A helical surface that mixes hydrophobic side chains with charges of both signs poses a double problem: a binder has to cover the nonpolar patches while offering partners to the polar groups it screens from water. The site examined here, on a plasmid stabilization protein from Asticcacaulis, was such a surface, and the binder was an antibody Fv. All structures and outcomes described were computed, not measured.

Target sequence: MTIEWTKAAQRDLIRLYEFLAPVNPSAAKRTLSKIVDAVEGLASFPHLGRLQEAYAGRQVRSFVAGDYEVHYELRENRIVILRIWHAREDR

Starting Fv: VH: EVQLVESGGGLVQPGGSLRLSCAASGFTFSSYFMSWVRQAPGKGLEWVSLITSDGSAMYYADSVKGRFTISRDNSKNTLYLQMNSLRAEDTAVYYCARNRRKLIFSAFGVWGQGTLVTVSS VL: DIQMTQSPSSLSASVGDRVTITCQASQDIGDDLNWYQQKPGKAPKLLIYDASNLHTGVPSRFSGSGSGTDFTFTISSLQPEDIATYYCQQDGTFEATFGQGTKVEIK

Computed backbone of the complex, before any changes:
């Protein structure tokens, strides 16, 4: 299965880095690495994430990597990374 | 298979401008952060600039900030470095480099062969 | 900004010798430290990433160790083709700072 990152998901990832980096650049990079590693793992386990009911007819799933929630959609032979959000009340 | 090919180097006078290009092939260019790294004659490696995979953020070494602009055209698989207000100390071989991993800064796993920029009167 | 200090600046050793190069970061960078080989007139080549991981196609005589601020690069048995300059580089931030290099020669 092929993993595709939407522009929105790529921007979310960069925004996350820019938010964390002033506090601790090394910790910011480790956080990004955890998210990217977890996303890469979807190629082997595409149903890992919890199904999201809000989008009937679309297979949109989410999982948590660290303090962040990754939302993705399963399409035929593709895994499309949609968004990355902070896992707390900010959903 | 995976290739980076730099071009656009040459001789230029102090205060002049030059634009470098790096043609990428054999990989999904739009998934990788890209960097320029330079090496003055007989000296070590110096990182110059980095651009994110979608081009939304750009970072520069202090030595070039305000004078150099990194950019990319993902539809053409090409990385650029616009160099303005060139100085003698900018004389170097300029390498295009790709990170080892997608979507994150990491070790430089792929390098071009470099293009020489000489800034001299 | 993170500074990388590499030692020694140059060394000379015989074929078959164990060669050790050290690199020190100005602050804790975890394992975000890479090693490159550069032969005269050529582009750098990645050997070791994330302190200790051998890059694809790199001979097993090359190794790396360390974490935090102190890192070591080792050639277990120096070969004639290992004549090169070796660089450490941190990638814990977007500013990919390099050490000044270590030139390795054969006696």
């Amino acid at each position: 299965m092929t993993i595709e990152w939407t522009k929105a998901a790529q921007r979310d990832l960069i925004r996350l880095y820019e938010f964390l980096a002033p506090v601790n650049p090394s910790a910011a990079k480790r956080t990004l690495s955890k998210i990217v590693d977890a996303v890469e793992g979807l190629a082997s386990f595409p149903h890992l994430g919890r199904l999201q009911e809000a989008y009937a007819g679309r297979q949109v799933r989410s999982f948590v990597a660290g303090d962040y929630e990754v939302h993705y959609e399963l399409r035929e032979n593709r895994i499309v990374i949609l968004r990355i959000w902070h896992a707390r009340e900010d959903r | 298979e995976v290739q980076l090919v730099e071009s656009g180097g040459g001789l230029v006078q102090p205060g002049g401008s030059l634009r470098l290009s790096c043609a990428a092939s054999g990989f999904t260019f739009s998934s990788y952060f890209m960097s320029w790294v330079r090496q003055a004659p007989g000296k070590g490696l110096e990182w110059v600039s980095l651009i994110t995979s979608d081009g939304s953020a750009m970072y520069y070494a202090d030595s070039v900030k305000g004078r150099f602009t990194i950019s990319r055209d993902n539809s053409k698989n090409t990385l650029y470095l616009q160099m303005n207000s060139l100085r003698a100390e900018d004389t170097a071989v300029y390498y295009c480099a790709r990170n080892r991993r997608k979507l994150i800064f990491s070790a430089f796993g792929v390098w071009g062969q470099g293009t020489l920029v000489t800034v001299s009167s | 900004d993170i500074q990388m200090t590499q030692s020694p600046s140059s060394l000379s050793a015989s074929v078959g010798d164990r060669v050790t190069i050290t690199c020190q970061a100005s602050q804790d960078i975890g394992d975000d430290l890479n090693w490159y080989q550069q032969k005269p007139g050529k582009a750098p080549k990645l050997l070791i990433y994330d302190a200790s991981n051998l890059h694809t196609g790199v001979p097993s005589r090359f190794s790396g160790s360390g974490s935090g601020t102190d890192f070591t690069f080792t050639i277990s048995s120096l070969q004639p083709e290992d004549i090169a300059t070796y660089y450490c580089q941190q990638d814990g931030t977007f500013e990919a700072t390099f050490g000044q290099g270590t030139k390795v020669e054969i006696k």

Residues were numbered sequentially along each chain. In the starting model, heavy-chain CDR-H3 touched the target from Trp5 to Glu40, CDR-H2 met target Gln10, Ile14 and Glu18, and the light-chain loops gathered around target Tyr17, Pro25 and Lys29. Each variant was made from, and compared with, the best design so far, called the template.

Light-chain Phe94Tyr, in CDR-L3, ranked far worse than the starting template. The phenylalanine had rested against target Tyr17, whereas the tyrosine could not be placed reliably. The added hydroxyl may have been hard to accommodate, but the model did not show how.

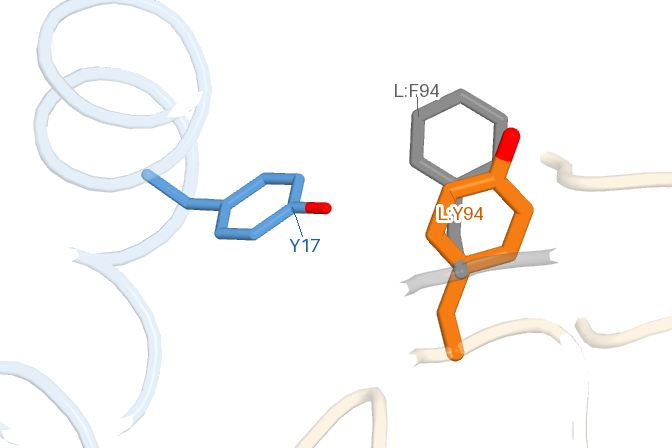
Light-chain Phe94Tyr beside target Tyr17, with the old side chain in gray, the new one in orange and the target in blue. Each close-up shows one of several predicted models, with close polar atoms joined by dashes; a bond that most other predictions lack is treated as absent in the text.

Heavy-chain Thr52Tyr/Ser56Gln left predicted affinity about the same, and the template was retained. In CDR-H2, Tyr52 kept the contact with target Ile14 and added a hydrogen bond to Glu18, while position 56 went from grazing target Ile14 to grazing Arg11. Light-chain Thr93 lost its contact with target Pro25. The extra hydrogen bond thus came with no net gain.

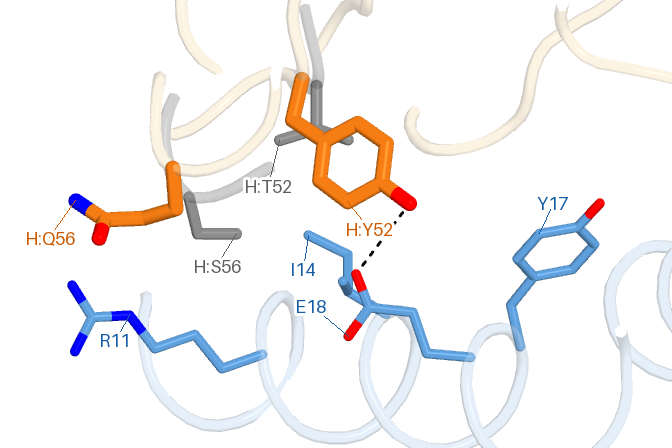
Heavy-chain Thr52Tyr/Ser56Gln with target Arg11, Ile14, Tyr17 and Glu18.

With heavy-chain Tyr59Ala/light-chain Asp91Glu, predicted affinity decreased. Alanine gave up the CDR-H2 hydrogen bond to target Glu18. The longer acid in CDR-L3 kept its salt bridge to target Lys29 but lost the backbone hydrogen bond, and heavy-chain Ile104 and Phe105 also lost contacts with that lysine. Either edit could have been responsible.

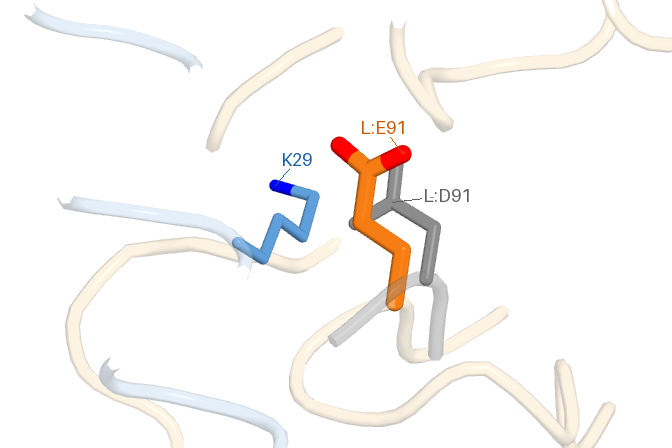
Light-chain Asp91Glu beside target Lys29.

Light-chain Phe94Asn ranked about level with the template and was not carried forward. Asparagine still lay against target Tyr17 and added side-chain and backbone hydrogen bonds to it, although heavy-chain Ile104 lost contact with target Lys29 and Ser33. The new polar bonds may have offset the loss of the ring.

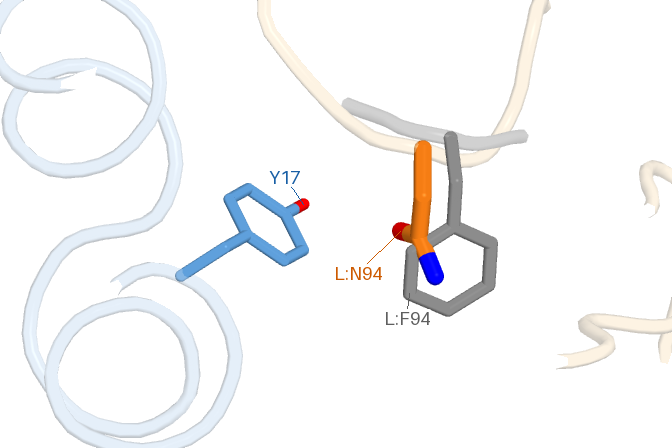
Light-chain Phe94Asn beside target Tyr17.

Heavy-chain Phe105Asp, in CDR-H3, was expected to hurt binding. Phenylalanine had lain against target Tyr17 and Lys29, with a backbone hydrogen bond to the latter. Aspartate kept only the packing against Lys29, which heavy-chain Ile104 and light-chain Asp32 both lost. The acid formed no salt bridge, suggesting that this spot suited a ring able to cover the lysine's hydrocarbon stem.

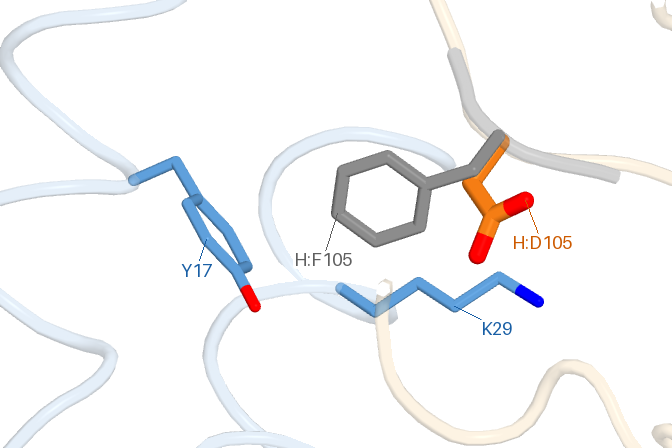
Heavy-chain Phe105Asp with target Tyr17 and Lys29.

Predicted affinity was lower with light-chain Thr93Phe. Both side chains touched target Pro25, and new backbone hydrogen bonds joined light-chain Ile29 to target Ser26 and light-chain Gly92 to target Tyr17. However, heavy-chain Phe105 lost its packing against target Tyr17 and its bond to Lys29, and heavy-chain Ile104 came off that lysine. The bulky ring may have disturbed the neighbouring CDR-H3.

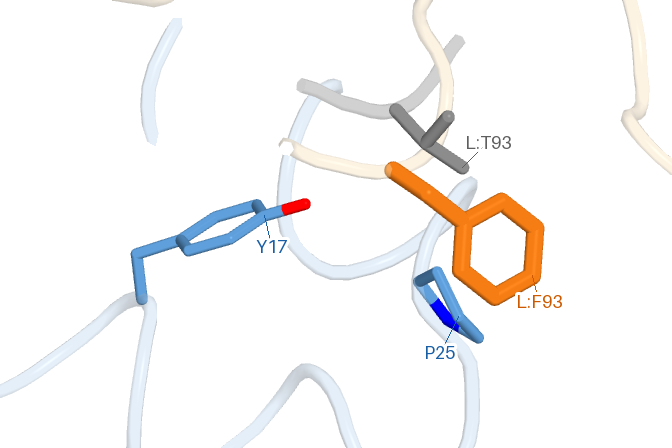
Light-chain Thr93Phe with target Tyr17 and Pro25.

Light-chain Gly92Val ranked better and became the template. Glycine had only brushed target Pro25, Ser26 and Lys29. Valine settled against Pro25 and Ser26 and made a backbone hydrogen bond to target Tyr17. A small branched side chain apparently filled unused space, outweighing the packing lost between light-chain Asp32 and target Lys29 and between light-chain Thr93 and target Pro25.

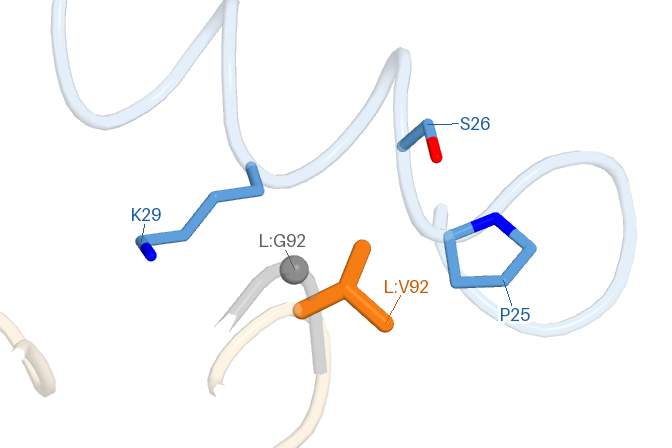
Light-chain Gly92Val with target Pro25, Ser26 and Lys29.

With light-chain Val92His/Thr93Lys, predicted affinity decreased sharply. Histidine kept the contact with target Pro25 but lost those with Ser26 and Tyr17, and lysine found no stable partner where threonine had made glancing contacts. Heavy-chain Phe105 lost its packing against target Tyr17 and its bond to Lys29. Gains elsewhere, including a hydrogen bond from heavy-chain Arg101 to target Ser33, did not compensate.

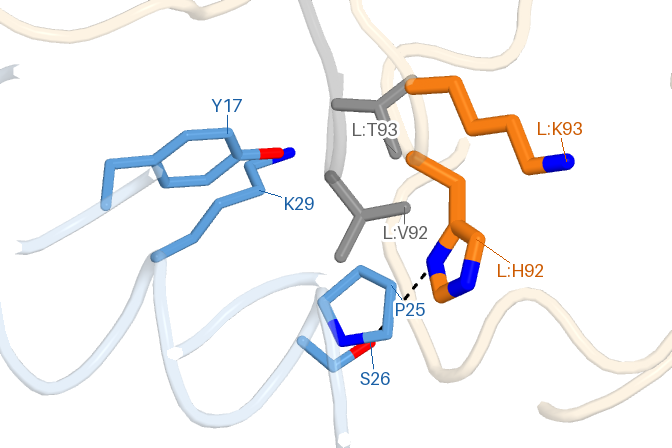
Light-chain Val92His/Thr93Lys with target Tyr17, Pro25, Ser26 and Lys29.

Heavy-chain Ser53Asn/Lys102Met ranked worse. Asparagine preserved the serine's hydrogen bond to target Gln10, and methionine, like lysine, only skimmed target Val36. The contacts did not explain the decline.

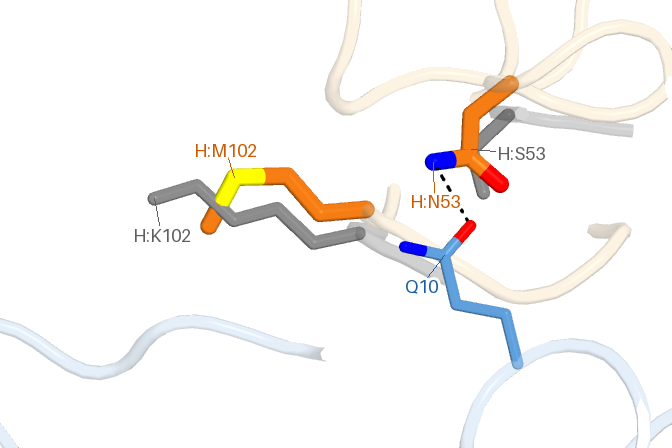
Heavy-chain Ser53Asn/Lys102Met with target Gln10.

For heavy-chain Lys102Arg/Phe105Glu, predicted affinity was much lower. Position 102 stayed marginal, grazing target Ile3 as well as Val36. Glutamate kept the backbone hydrogen bond to target Lys29 but lost the ring's packing against Tyr17 and Lys29. This echoed Phe105Asp, although a contribution from the arginine could not be excluded.

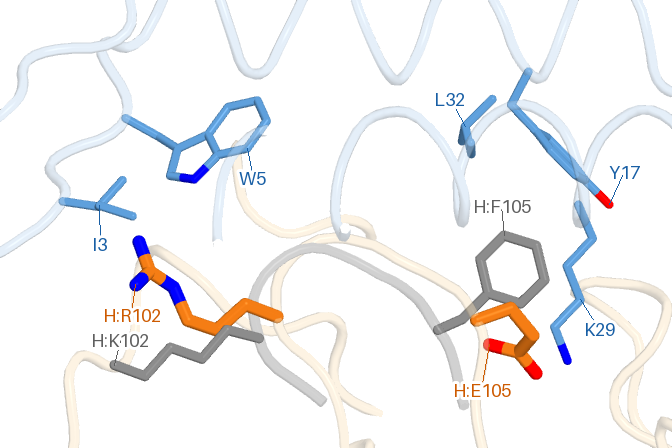
Heavy-chain Lys102Arg/Phe105Glu with target Ile3, Trp5, Tyr17, Lys29 and Leu32.

Heavy-chain Asp54Gln/Ile104Ser was expected to hurt. Glutamine reproduced the aspartate's contacts with target Gln10, but serine scarcely reached the patch of target Lys29, Leu32 and Ser33 that isoleucine had covered. Heavy-chain Arg101 also lost its salt bridge to target Glu40. These losses probably outweighed new hydrogen bonds from heavy-chain Thr52 and Ser56 to target Gln10.

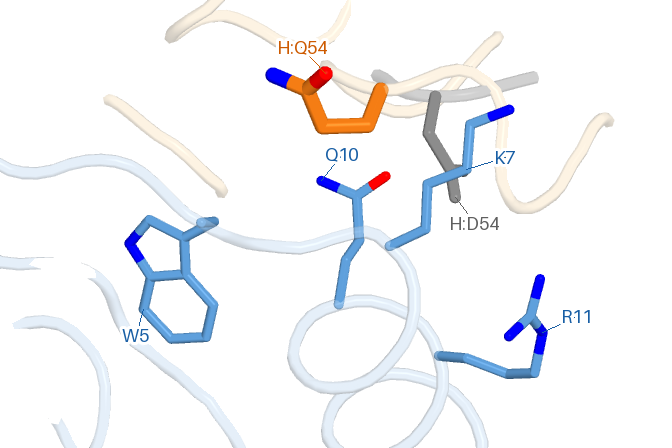
Heavy-chain Asp54Gln with target Trp5, Lys7, Gln10 and Arg11.

With heavy-chain Ser53Pro/Ala57Tyr, predicted affinity increased, and both edits entered the template. Proline gave up the hydrogen bond to target Gln10. Tyrosine spread over target Arg11 and Ile14, where alanine had hardly reached Ile14, and heavy-chain Ser56 gained a hydrogen bond to target Arg11. The broad ring plausibly helped, and proline may have stiffened CDR-H2, but neither edit was tested alone.

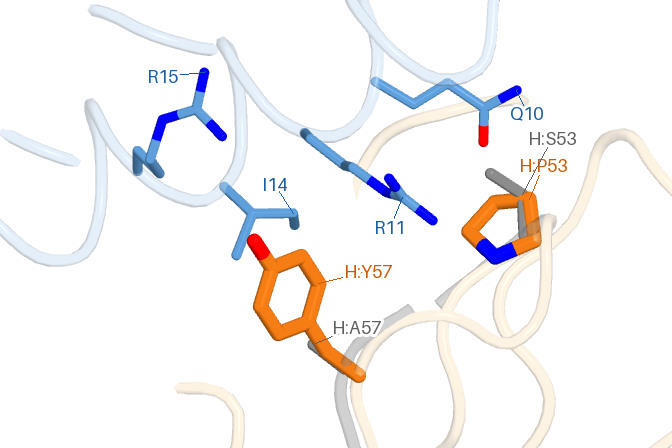
Heavy-chain Ser53Pro/Ala57Tyr with target Gln10, Arg11, Ile14 and Arg15.

Heavy-chain Asp54Leu/Ile104Gln ranked far worse. Leucine touched target Gln10 and Arg11 but lacked the aspartate's Lys7 contact and backbone bond to Gln10, and heavy-chain Ser56 and Tyr57 lost their hold on target Arg11. Glutamine traded target Lys29 for Val36. Removing an acid near basic residues and placing an amide on a largely nonpolar patch could each have been costly.

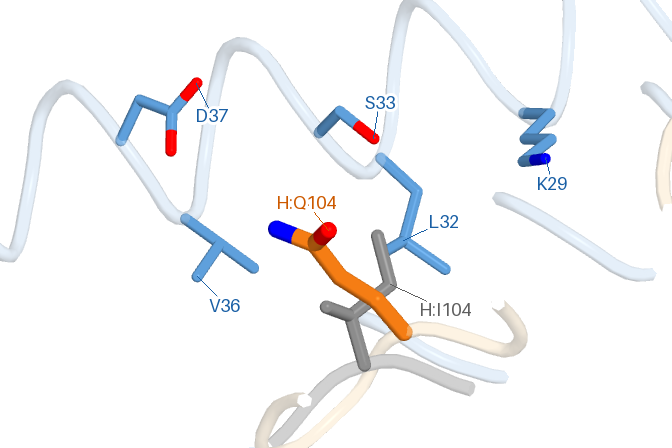
Heavy-chain Ile104Gln with target Lys29, Leu32, Ser33, Val36 and Asp37.

Heavy-chain Ser56Asn/light-chain Asp91Glu gave lower predicted affinity. Asparagine lost the serine's hydrogen bond and close fit to target Arg11, and heavy-chain Asp54 came off target Lys7. Glutamate this time kept both the salt bridge and the backbone bond to target Lys29. The visible losses lay in CDR-H2, though the light-chain edit may also have contributed.

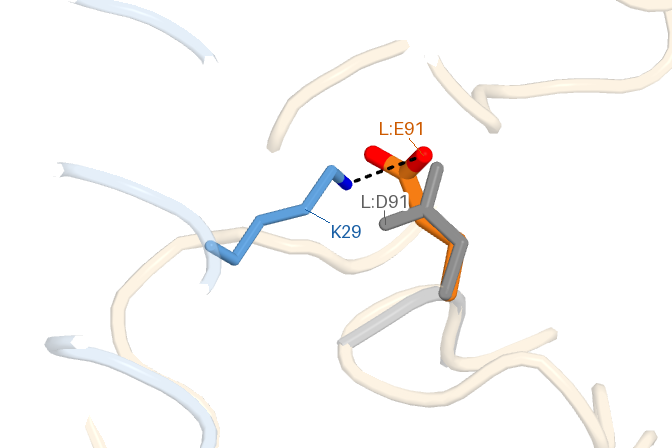
Light-chain Asp91Glu next to target Lys29.

Heavy-chain Arg101Phe was expected to hurt severely. Arginine had formed salt bridges from CDR-H3 to target Asp37 and Glu40, whereas phenylalanine made no lasting contact. CDR-H2 also lost packing against target Lys7 and Arg11. As a single edit, this pointed to the value of a positive charge facing the two carboxylates.

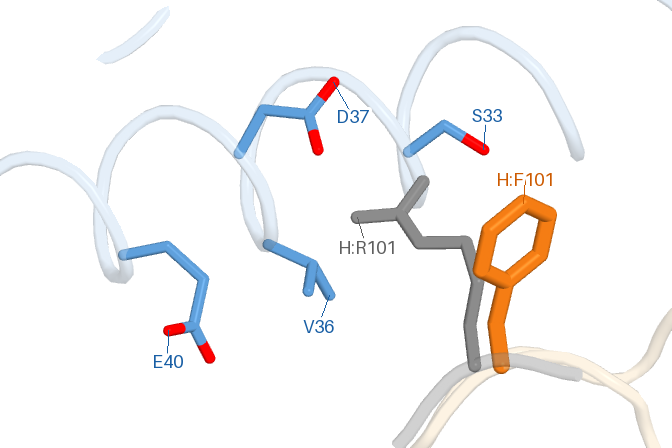
Heavy-chain Arg101Phe with target Ser33, Val36, Asp37 and Glu40.

For heavy-chain Leu103Tyr/Ile104Leu, predicted affinity was higher, and the variant became the template. Tyrosine kept the contacts with target Trp5 and Gln10, now through an aromatic ring. The new leucine retained target Lys29, Leu32 and Ser33 and extended to Val36. Fuller coverage of nonpolar surface was a likely cause, though the share of each edit remained unknown.

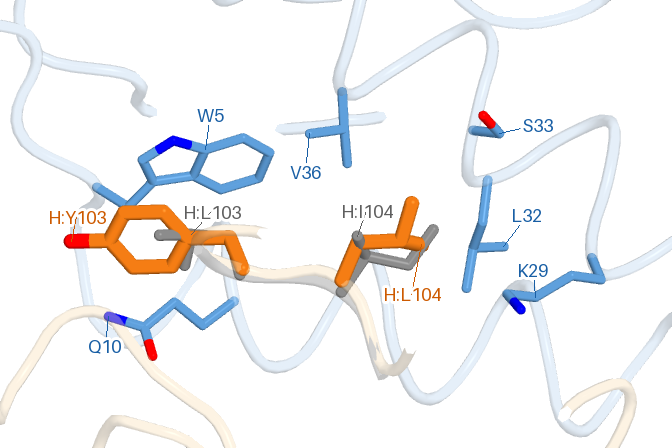
Heavy-chain Leu103Tyr/Ile104Leu with target Trp5, Gln10, Lys29, Leu32, Ser33 and Val36.

With heavy-chain Tyr57Glu/Arg101Ile, predicted affinity decreased steeply. Glutamate merely brushed target Ile14, where tyrosine had covered Arg11 and Ile14, and isoleucine could not replace the salt bridges to target Asp37 and Glu40. Packing elsewhere against target Arg11, Glu18 and Lys29 was also lost. Both edits removed contacts, so neither could be singled out.

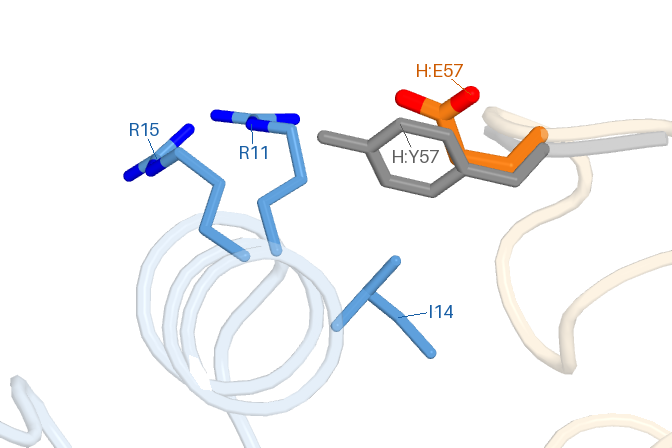
Heavy-chain Tyr57Glu with target Arg11, Ile14 and Arg15.

Heavy-chain Arg101Ser/light-chain Phe94Thr ranked worse. Serine lost the salt bridges to target Asp37 and Glu40. Threonine stayed against target Tyr17 but lost Ile14, which phenylalanine also reached in this template, and heavy-chain Leu104 came off target Val36. The direction agreed with the other Arg101 replacements, although the contacts did not explain the milder penalty.

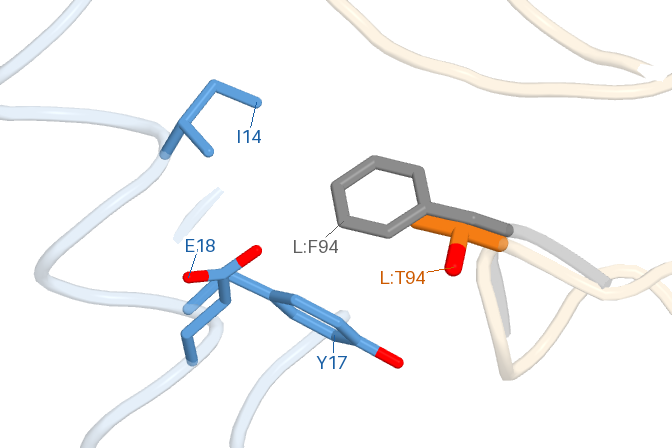
Light-chain Phe94Thr with target Ile14, Tyr17 and Glu18.

The best design overall combined heavy-chain Ser53Pro/Ala57Tyr/Leu103Tyr/Ile104Leu with light-chain Gly92Val. It ranked far better than the starting Fv, and its interface was modelled with confidence.

Final Fv: VH: EVQLVESGGGLVQPGGSLRLSCAASGFTFSSYFMSWVRQAPGKGLEWVSLITPDGSYMYYADSVKGRFTISRDNSKNTLYLQMNSLRAEDTAVYYCARNRRKYLFSAFGVWGQGTLVTVSS VL: DIQMTQSPSSLSASVGDRVTITCQASQDIGDDLNWYQQKPGKAPKLLIYDASNLHTGVPSRFSGSGSGTDFTFTISSLQPEDIATYYCQQDVTFEATFGQGTKVEIK

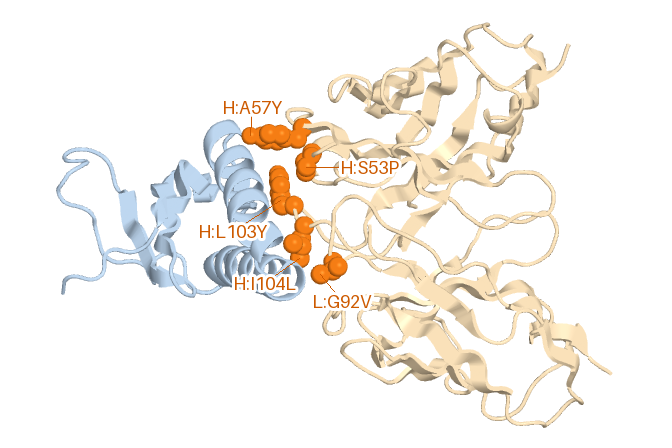
The final complex, with the target in pale blue, the binder in pale orange and the side chains that differ from the start as orange spheres.

The predictions favored a binder that paired the target's charges and covered the surface between them. In heavy-chain CDR-H3, that meant arginine at 101 facing target Asp37 and Glu40, tyrosine at 103 against target Trp5, leucine at 104 along the target helix from Lys29 to Val36, and phenylalanine at 105 against target Tyr17 and Lys29. In CDR-H2, they favored Tyr57, introduced with Pro53, over target Arg11 and Ile14, while heavy-chain Asp54, Ser56 and Tyr59 met target Gln10, Arg11 and Glu18, respectively. Light-chain Asp32 and Asp91 supplied the acids for target Lys29, and a compact valine at light-chain 92 fitted target Pro25 and Ser26. Light-chain 94, beside target Tyr17, accepted phenylalanine or asparagine.

The predictions disfavored removing the charge at heavy-chain 101, placing an acid at heavy-chain 105, and introducing phenylalanine at light-chain 93 or tyrosine at light-chain 94. Polar side chains at heavy-chain 104 and a longer acid at light-chain 91 also appeared unfavorable, though only in paired edits. Extra hydrogen bonds did not reliably raise predicted affinity, whereas every improved variant added packing and left the salt bridges intact.